Designing a minibinder against 8-oxo-dGTP diphosphatase

The target is an 8-oxo-dGTP diphosphatase from Alteromonadales, an enzyme that breaks down an oxidized nucleotide before it can enter DNA.

Target sequence: MTVKIIHVAVGVVINEMGQVLIAKRAHNQHQGGLWEFPGGKVEPGEPVFDALVREFAEEVDLRILNAVPLQQIKHDYGDKHVFLDVWLSRQPSASSNSLCVAYEGKARGKENQKIAWVNINDLDNYAFPEANGEIIERIKKLDI

The site is mainly a surface of strands, where nonpolar P69, L70 and F83 lie among polar H7, Q72, K74 and D85. Loops around P47 and L99 border it. The binder has 65 residues, forming two helices joined by a loop.

Starting binder: MLEEEIKRVEEEIKEVEREIQEIWEKLHRNGRLSDEDYERAQELTRRAFALVELRDFLVEELAKQ

Predicted complex (target, then binder):
């Protein structure tokens, strides 16, 4: 009897305007019609940051250059344990003299998903899977 | 000196991130993660974020010089 383990890298990407990148899966996919933060499964032997970089390039055409761990979330569904490994990649403010570029490129849905940049205060206007509620609450605590 | 302090903070961030990665390697290797290791990963994540905030603060202070 084996409990299935799913380790997922999740990226919270924030642009120079303080907006968060979200994506909506097509209705014909699992969890279709709900918004989510881009990401995907971490493969055995793969560093989590590498999984994040790979998933963002594949899904939304962004190259993540810097990210920091933001939150760890475990969901126990009885026959599987899902570990959400949430990372933050935040561009410097447009008014900042910041030195670091966190990501490059212009986001677009490469897998038929819709893309949106959303003000943090407007995230509650979008439907997310219940499991992402903790991520949204963590984002609201960021000092932007 | 601020440059030396920034370097120490950056080194500590790398150490913390390495420790977190080791915990995830346990998960993948063992097919499970103990409650103690999960709580440790959460603690380390909070510490890494706090160190990044400190690093960003110090970088801003250096830019004022």
């Amino acid at each position: 009897m084996t409990v299935k383990i799913i380790h997922v890298a999740v990226g919270v990407v924030i642009n120079e305007m303080g907006q968060v990148l979200i994506a909506k899966r097509a209705h014909n996919q699992h969890q279709g019609g709900l918004w989510e933060f881009p990401g995907g499964k971490v493969e055995p032997g793969e560093p989590v940051f590498d999984a994040l970089v790979r998933e963002f390039a594949e899904e939304v055409d962004l190259r993540i250059l810097n990210a920091v761990p933001l939150q760890q979330i475990k969901h126990d569904y009885g026959d599987k344990h899902v570990f959400l490994d949430v990372w933050l990649s935040r561009q410097p403010s447009a008014s900042s003299n910041s030195l670091c570029v966190a990501y490059e490129g212009k986001a677009r849905g490469k897998e038929n998903q819709k893309i949106a940049w959303v003000n943090i205060n407007d995230l509650d206007n979008y439907a997310f899977p219940e499991a992402n509620g903790e991520i949204i609450e963590r984002i609201k605590k960021l000092d932007i | 000196m601020l440059e030396e302090e920034i370097k120490r903070v950056e080194e500590e961030i790398k150490e913390v991130e390495r420790e977190i990665q080791e915990i995830w390697e346990k998960l993948h290797r063992n097919g499970r993660l103990s409650d103690e290791d999960y709580e440790r990963a959460q603690e380390l994540t909070r510490r890494a974020f706090a160190l990044v905030e400190l690093r960003d603060f110090l970088v801003e202070e250096l830019a004022k010089q």

All structures and binding effects here are model predictions, not experimental findings. Each step makes replacements in the binder and compares the result with the reference, the best design up to that point.

In step 1, with L33Q, the predicted hold of the binder on the target loosens sharply. L33, in the connecting loop, rests against the target's F83, whereas the glutamine variant cannot be placed on the target with confidence. A polar amide may be a poor substitute beside that ring, or may unsettle the loop itself.

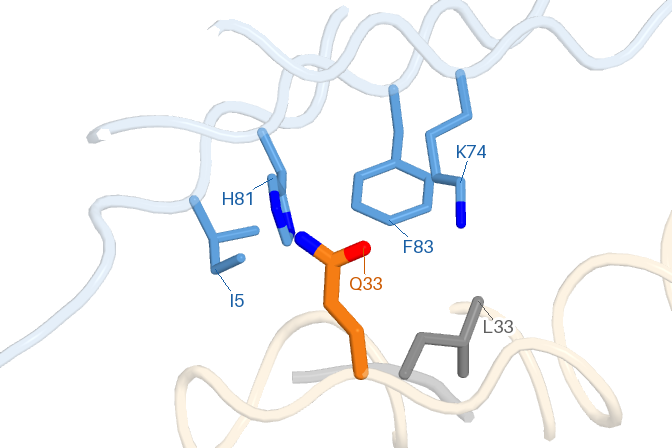
L33Q overlaid on the earlier pose near target I5, K74, H81 and F83, with the old side chain gray, the new one orange and target residues blue. In every panel, a dashed line is a polar contact in that particular model; the text counts only contacts that most of the models share.

Step 2, Q21R with E60V, yields a much looser binder in the model. In helix 1, Q21 lies against the target's P47 and hydrogen-bonds to the backbone of its V48; arginine keeps neither contact. In helix 2, E60 only grazes target S96, and valine finds no lasting partner. The binder also shifts, and the two replacements cannot be judged separately.

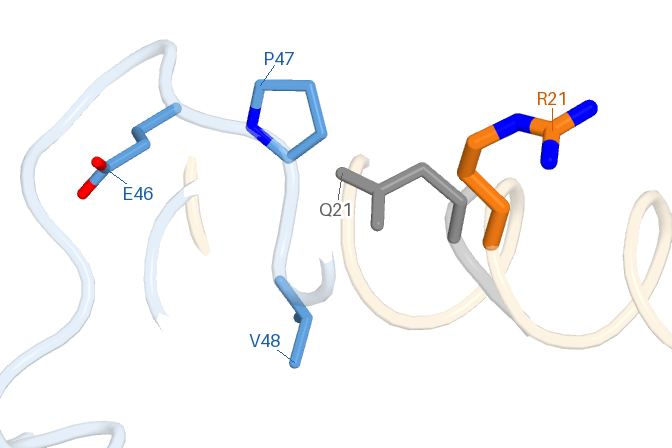
Q21R beside target E46, P47 and V48.

Step 3 combines L33V and T45I, and predicted binding is far worse. T45, in helix 2, sits along the target strand from P69 to Q72 and hydrogen-bonds to Q72. Isoleucine has no hydroxyl for that bond, and valine shortens the loop side chain that reached target F83. Either could matter, but the variant has no reliable placement to inspect.

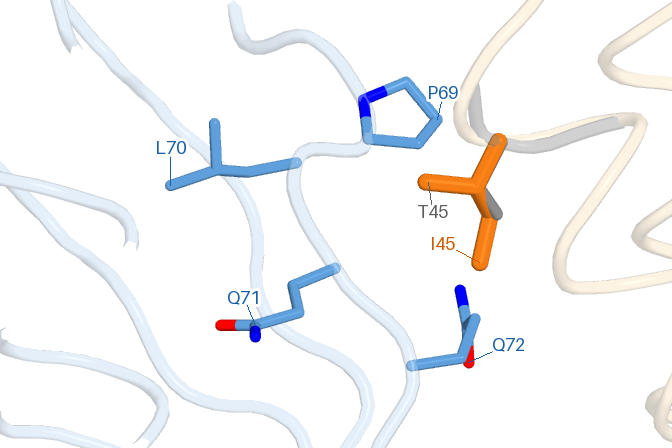
T45I overlaid on the earlier pose, by target P69, L70, Q71 and Q72.

In step 4, with E3R and E60I, the computed hold tightens. Position 3, in helix 1, stays clear of the target with either residue. I60 reaches the target's L99, while the binder's D56 and V59 settle against L99 and S98 respectively. Nonpolar contact with this loop is the likelier explanation, though neither replacement is tested alone. Both enter the reference.

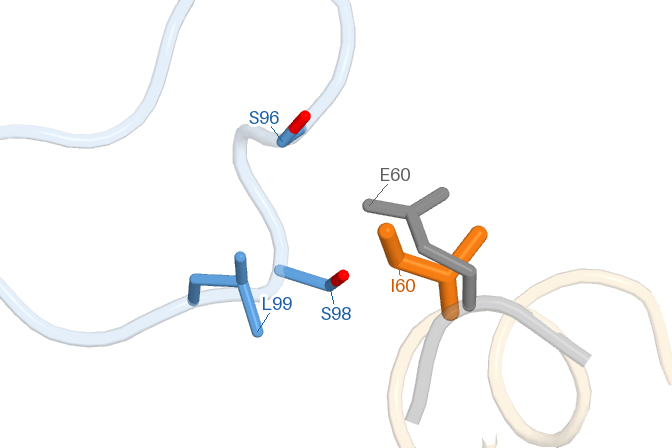
E60I beside target S96, S98 and L99.

Step 5, Q21S with A41L, yields a binder predicted to be looser. Serine, shorter than glutamine, no longer reaches target P47. Leucine in helix 2 presses on target Q72, which alanine only brushed, but the binder's Y38 loses its packing there and E17 leaves target P69. Either replacement could be responsible.

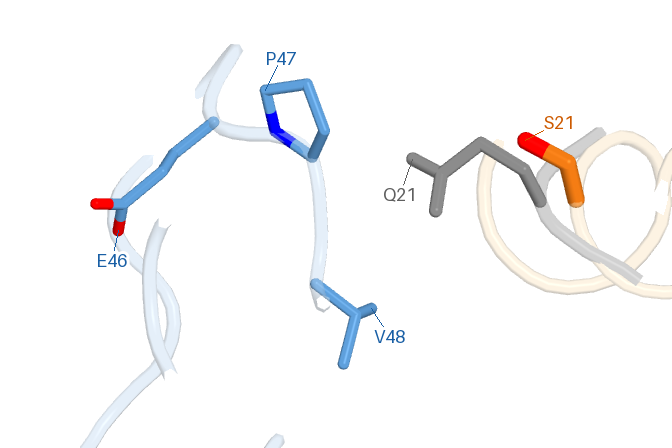
Q21S near target E46, P47 and V48.

For V59E, step 6, the predicted verdict is weaker binding. V59, near the end of helix 2, nestles against the target's S98 and L99. Glutamate loses both, and the binder's D56 also lets go of L99. A charged group probably prefers water to the side of a leucine.

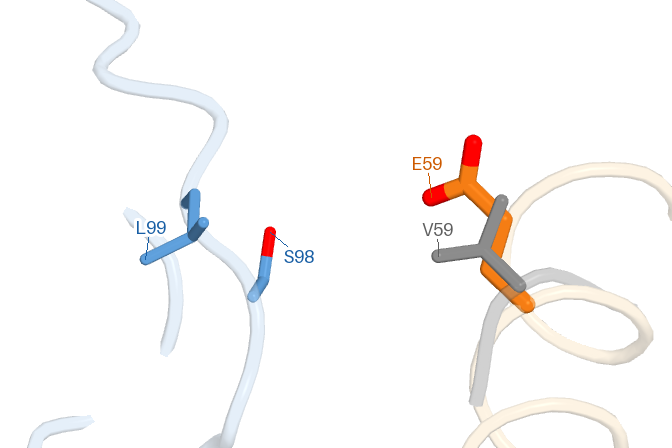
V59E next to target S98 and L99.

In step 7, with E17I, the modelled hold becomes tighter. Both side chains lie against the target's P69 from helix 1, so the partner stays while the chemistry changes. Isoleucine plausibly covers the nonpolar proline ring without the cost of bringing a charge alongside it. The binder's I60 also gains contact with target S96. E17I joins the reference.

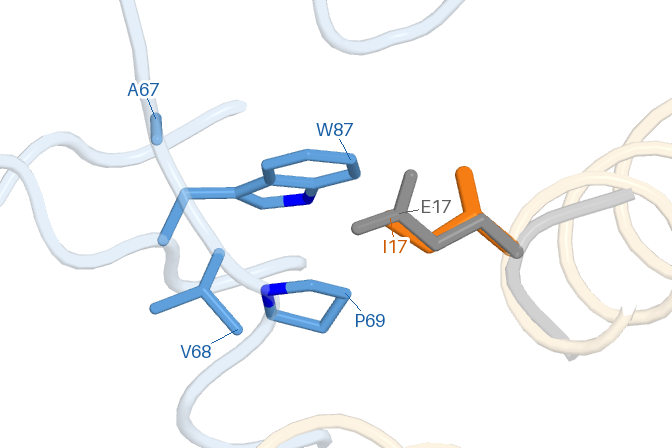
E17I with target A67, V68, P69 and W87.

Step 8, T45Y with I60V, gives a far looser binder by prediction. Tyrosine hydrogen-bonds to target D85 but gives up threonine's bond to Q72 and its contact with L70. Valine falls short of target S96 and L99, and the salt bridge from binder D35 to target K74 disappears. The large ring may crowd the center, although the shorter valine could share the blame.

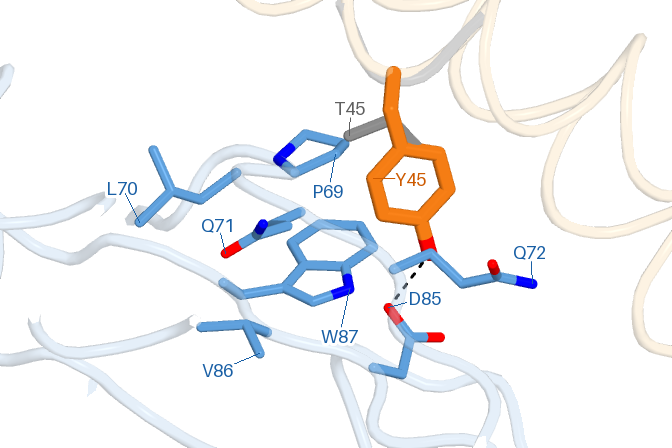
T45Y among target P69, L70, Q71, Q72, D85 and W87.

Step 9 is A41S, and computed binding worsens greatly. Serine makes a hydrogen bond to target Q72, which alanine hardly reaches. Farther along the helix, D56 and I60 lose contact with target L99 and S96 respectively. These changes do not readily explain so large a drop, but they show that an added hydrogen bond guarantees nothing.

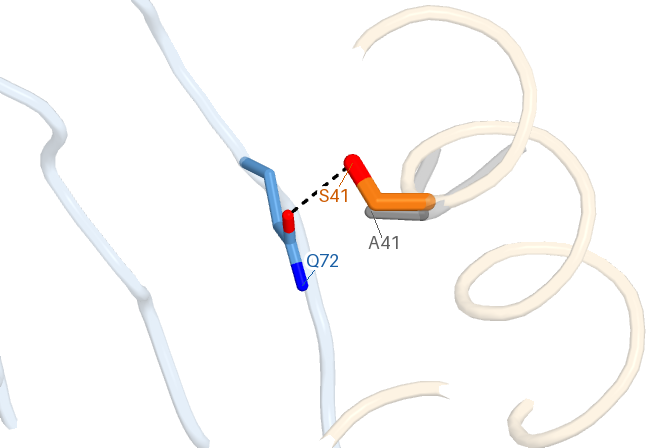
A41S beside target Q72.

In step 10, with I20R, the predicted hold strengthens. Isoleucine in helix 1 touches the target's P69; arginine keeps that contact and adds a salt bridge to target D85. Its long carbon chain and charged tip seem well matched to a proline with an acid nearby. The binder's Y38 rearranges its bonding to target Q72, and L33 leaves target F83. I20R is carried forward.

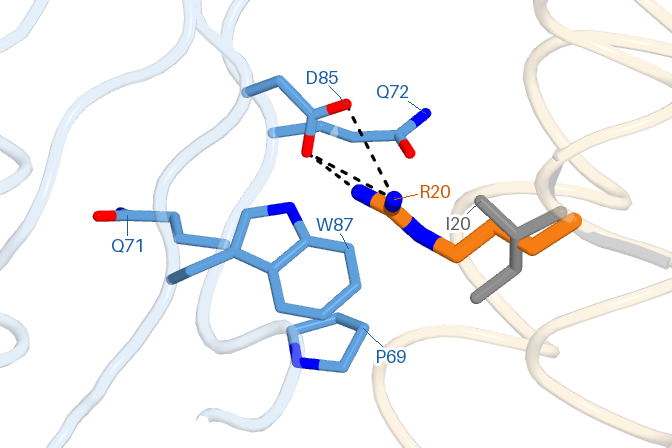
I20R with target P69, Q71, Q72, D85 and W87.

Step 11, Q21L with H28N, produces a much weaker binder in the model. Q21's contacts with target P47 and the V48 backbone vanish, and leucine has no polar group to restore the hydrogen bond. H28, late in helix 1, hydrogen-bonds to target H7 and touches V42, while asparagine engages neither. Both anchors go together, so their shares are unknown.

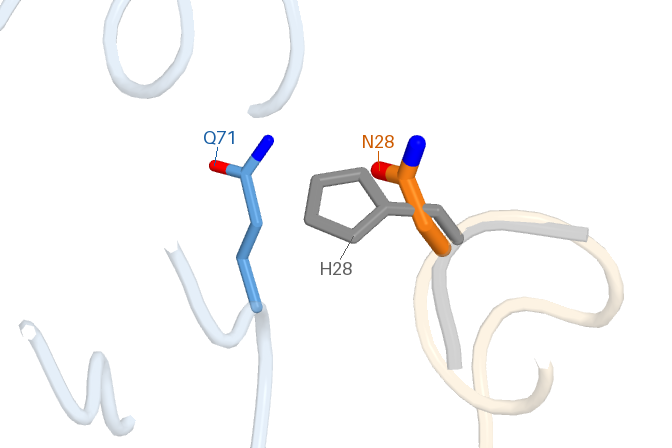
H28N near target Q71, with the old binder overlaid on the new pose.

For H28F with Y38L, step 12, the prediction is far worse binding. Phenylalanine meets target H7 and P44 but cannot form histidine's hydrogen bond. Y38, in helix 2, spans target Q72, K74 and F83 and bonds to the K74 backbone; leucine retains only F83. Lost polar bonds and reduced coverage probably both contribute.

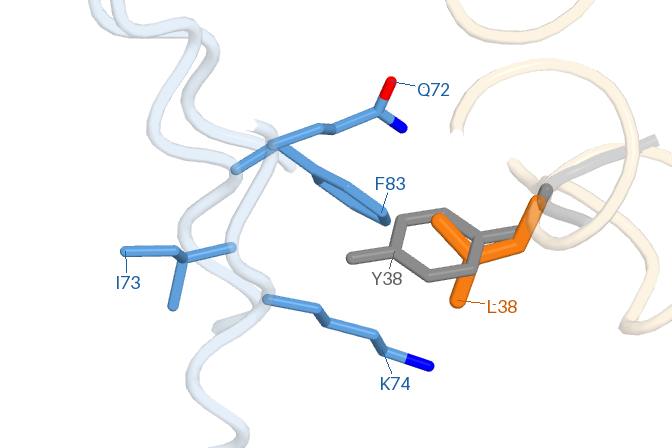
Y38L against target Q72, I73, K74 and F83.

In step 13, with A41N, the computed hold is essentially unchanged. Asparagine, like alanine, only skims target Q72. Since it is larger than serine and also polar, neither size nor polarity alone accounts for step 9. The reference keeps alanine.

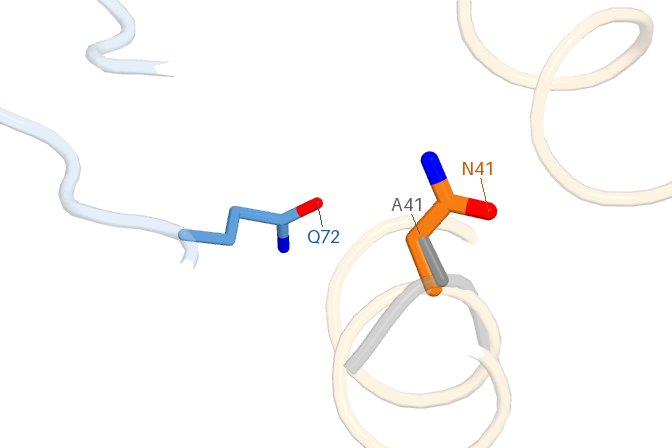
A41N beside target Q72.

Step 14, R20H with Y38W, yields a looser binder in the prediction. Histidine stays on target P69 and hydrogen-bonds to Q72, but the salt bridge to D85 is gone, as expected for a shorter, mostly neutral side chain. Tryptophan covers tyrosine's patch plus target I73, without the hydrogen bonds to Q72 and K74. This pair alone cannot tell us which loss matters.

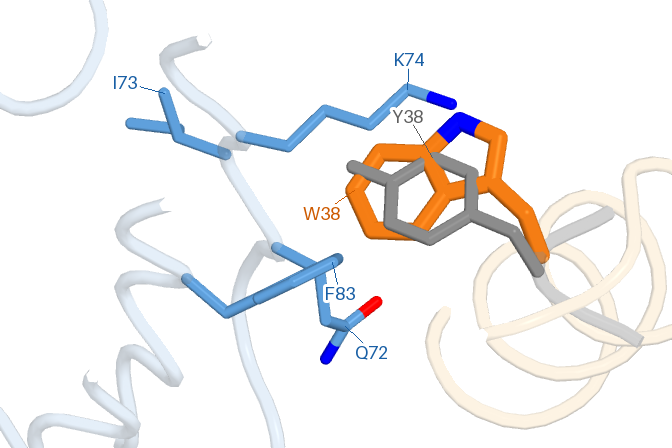
Y38W, made together with R20H, against target Q72, I73, K74 and F83.

Step 15 pairs R20I with L27Y, and modelled binding is much worse. Returning to isoleucine removes the salt bridge to target D85, undoing the gain of step 10. L27, in helix 1, touches target I5 and F83, whereas tyrosine keeps only I5. The binder moves and Q21 loses its bond to the target backbone, suggesting that the ring may also fit poorly.

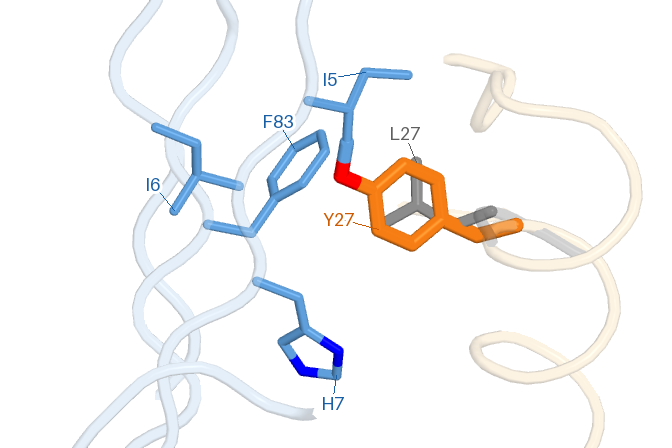
L27Y near target I5, I6, H7 and F83.

In step 16, with F49Y, the predicted hold stays about the same. From helix 2, either ring lies against the target's L70 and L142. The added hydroxyl seems to be accommodated without finding a partner, and the reference retains phenylalanine.

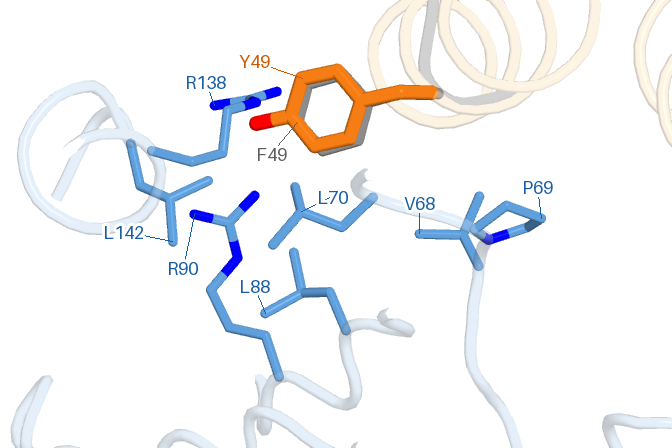
F49Y with target V68, L70, L88, R138 and L142.

Step 17, F49A with I60A, yields a far looser modelled binder. A49 abandons the target's L70 and L142 and just brushes R138, while A60 no longer reaches L99. A new salt bridge from binder D56 to target R90 does not make up the difference. Stripping nonpolar bulk from two patches is the likely cause, in unknown proportions.

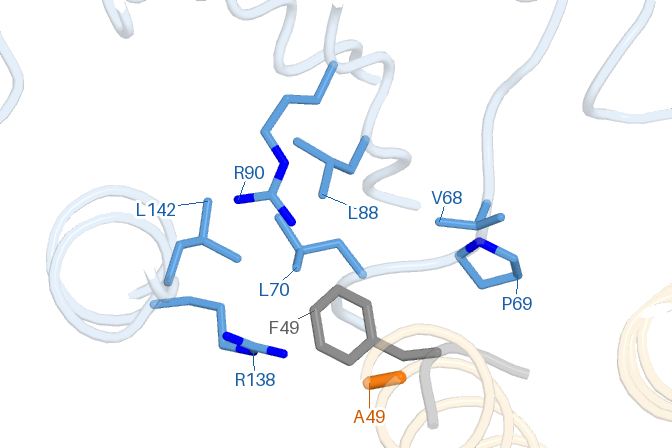
F49A with target V68, L70, R90, R138 and L142.

For Y38W alone, step 18, the predicted verdict is steady binding. Tryptophan covers target Q72, I73, K74 and F83 and keeps the bond from its own backbone to Q72, though tyrosine's bond to the K74 backbone is lost. A broad aromatic face appears sufficient here, which points to R20H as the main liability in step 14. The reference keeps tyrosine.

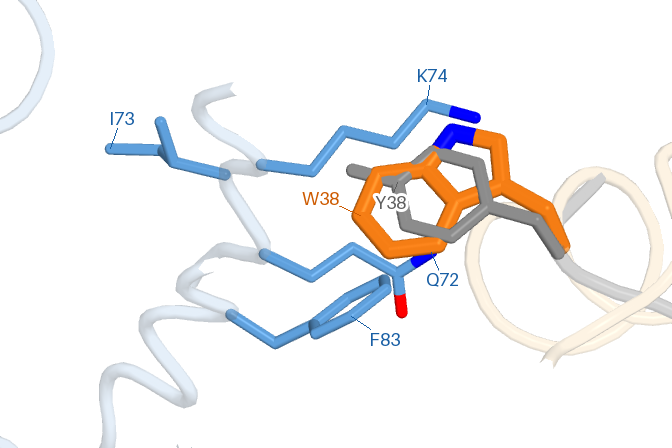
Y38W alone against target Q72, I73, K74 and F83.

The best design overall is the reference from step 10, carrying E3R, E17I, I20R and E60I. It is predicted to bind far better than the starting binder, with a confidently modelled interface.

Final binder: MLREEIKRVEEEIKEVIRERQEIWEKLHRNGRLSDEDYERAQELTRRAFALVELRDFLVIELAKQ

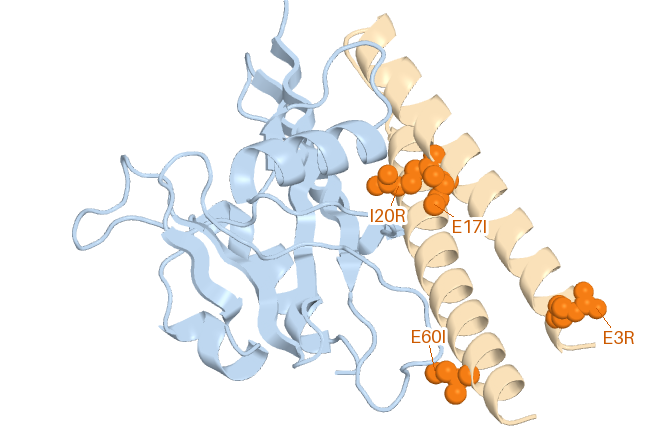
The final complex, with the target pale blue, the binder pale orange and side chains that differ from the start as orange spheres.

For this target, the predictions favor nonpolar coverage with well-placed polar anchors. On helix 1, they favor isoleucine at 17 against target P69 and arginine at 20 reaching target D85. Binder W24, never varied, also bonds to D85 and lies against H7, Q72 and F83. Q21, L27 and H28 appear worth keeping, although each was changed only alongside another residue.

On helix 2, the predictions favor tyrosine or tryptophan at 38 over target K74 and F83, and phenylalanine or tyrosine at 49 against target L70 and L142. They also favor retaining D35 opposite target K74, the small hydrogen-bonding T45 at target Q72, and nonpolar V59 and I60 against target L99. They argue against glutamine at 33, serine at 41 and glutamate at 59 and, less directly, against a bulky ring at 45 or trimming 49 and 60 to alanine.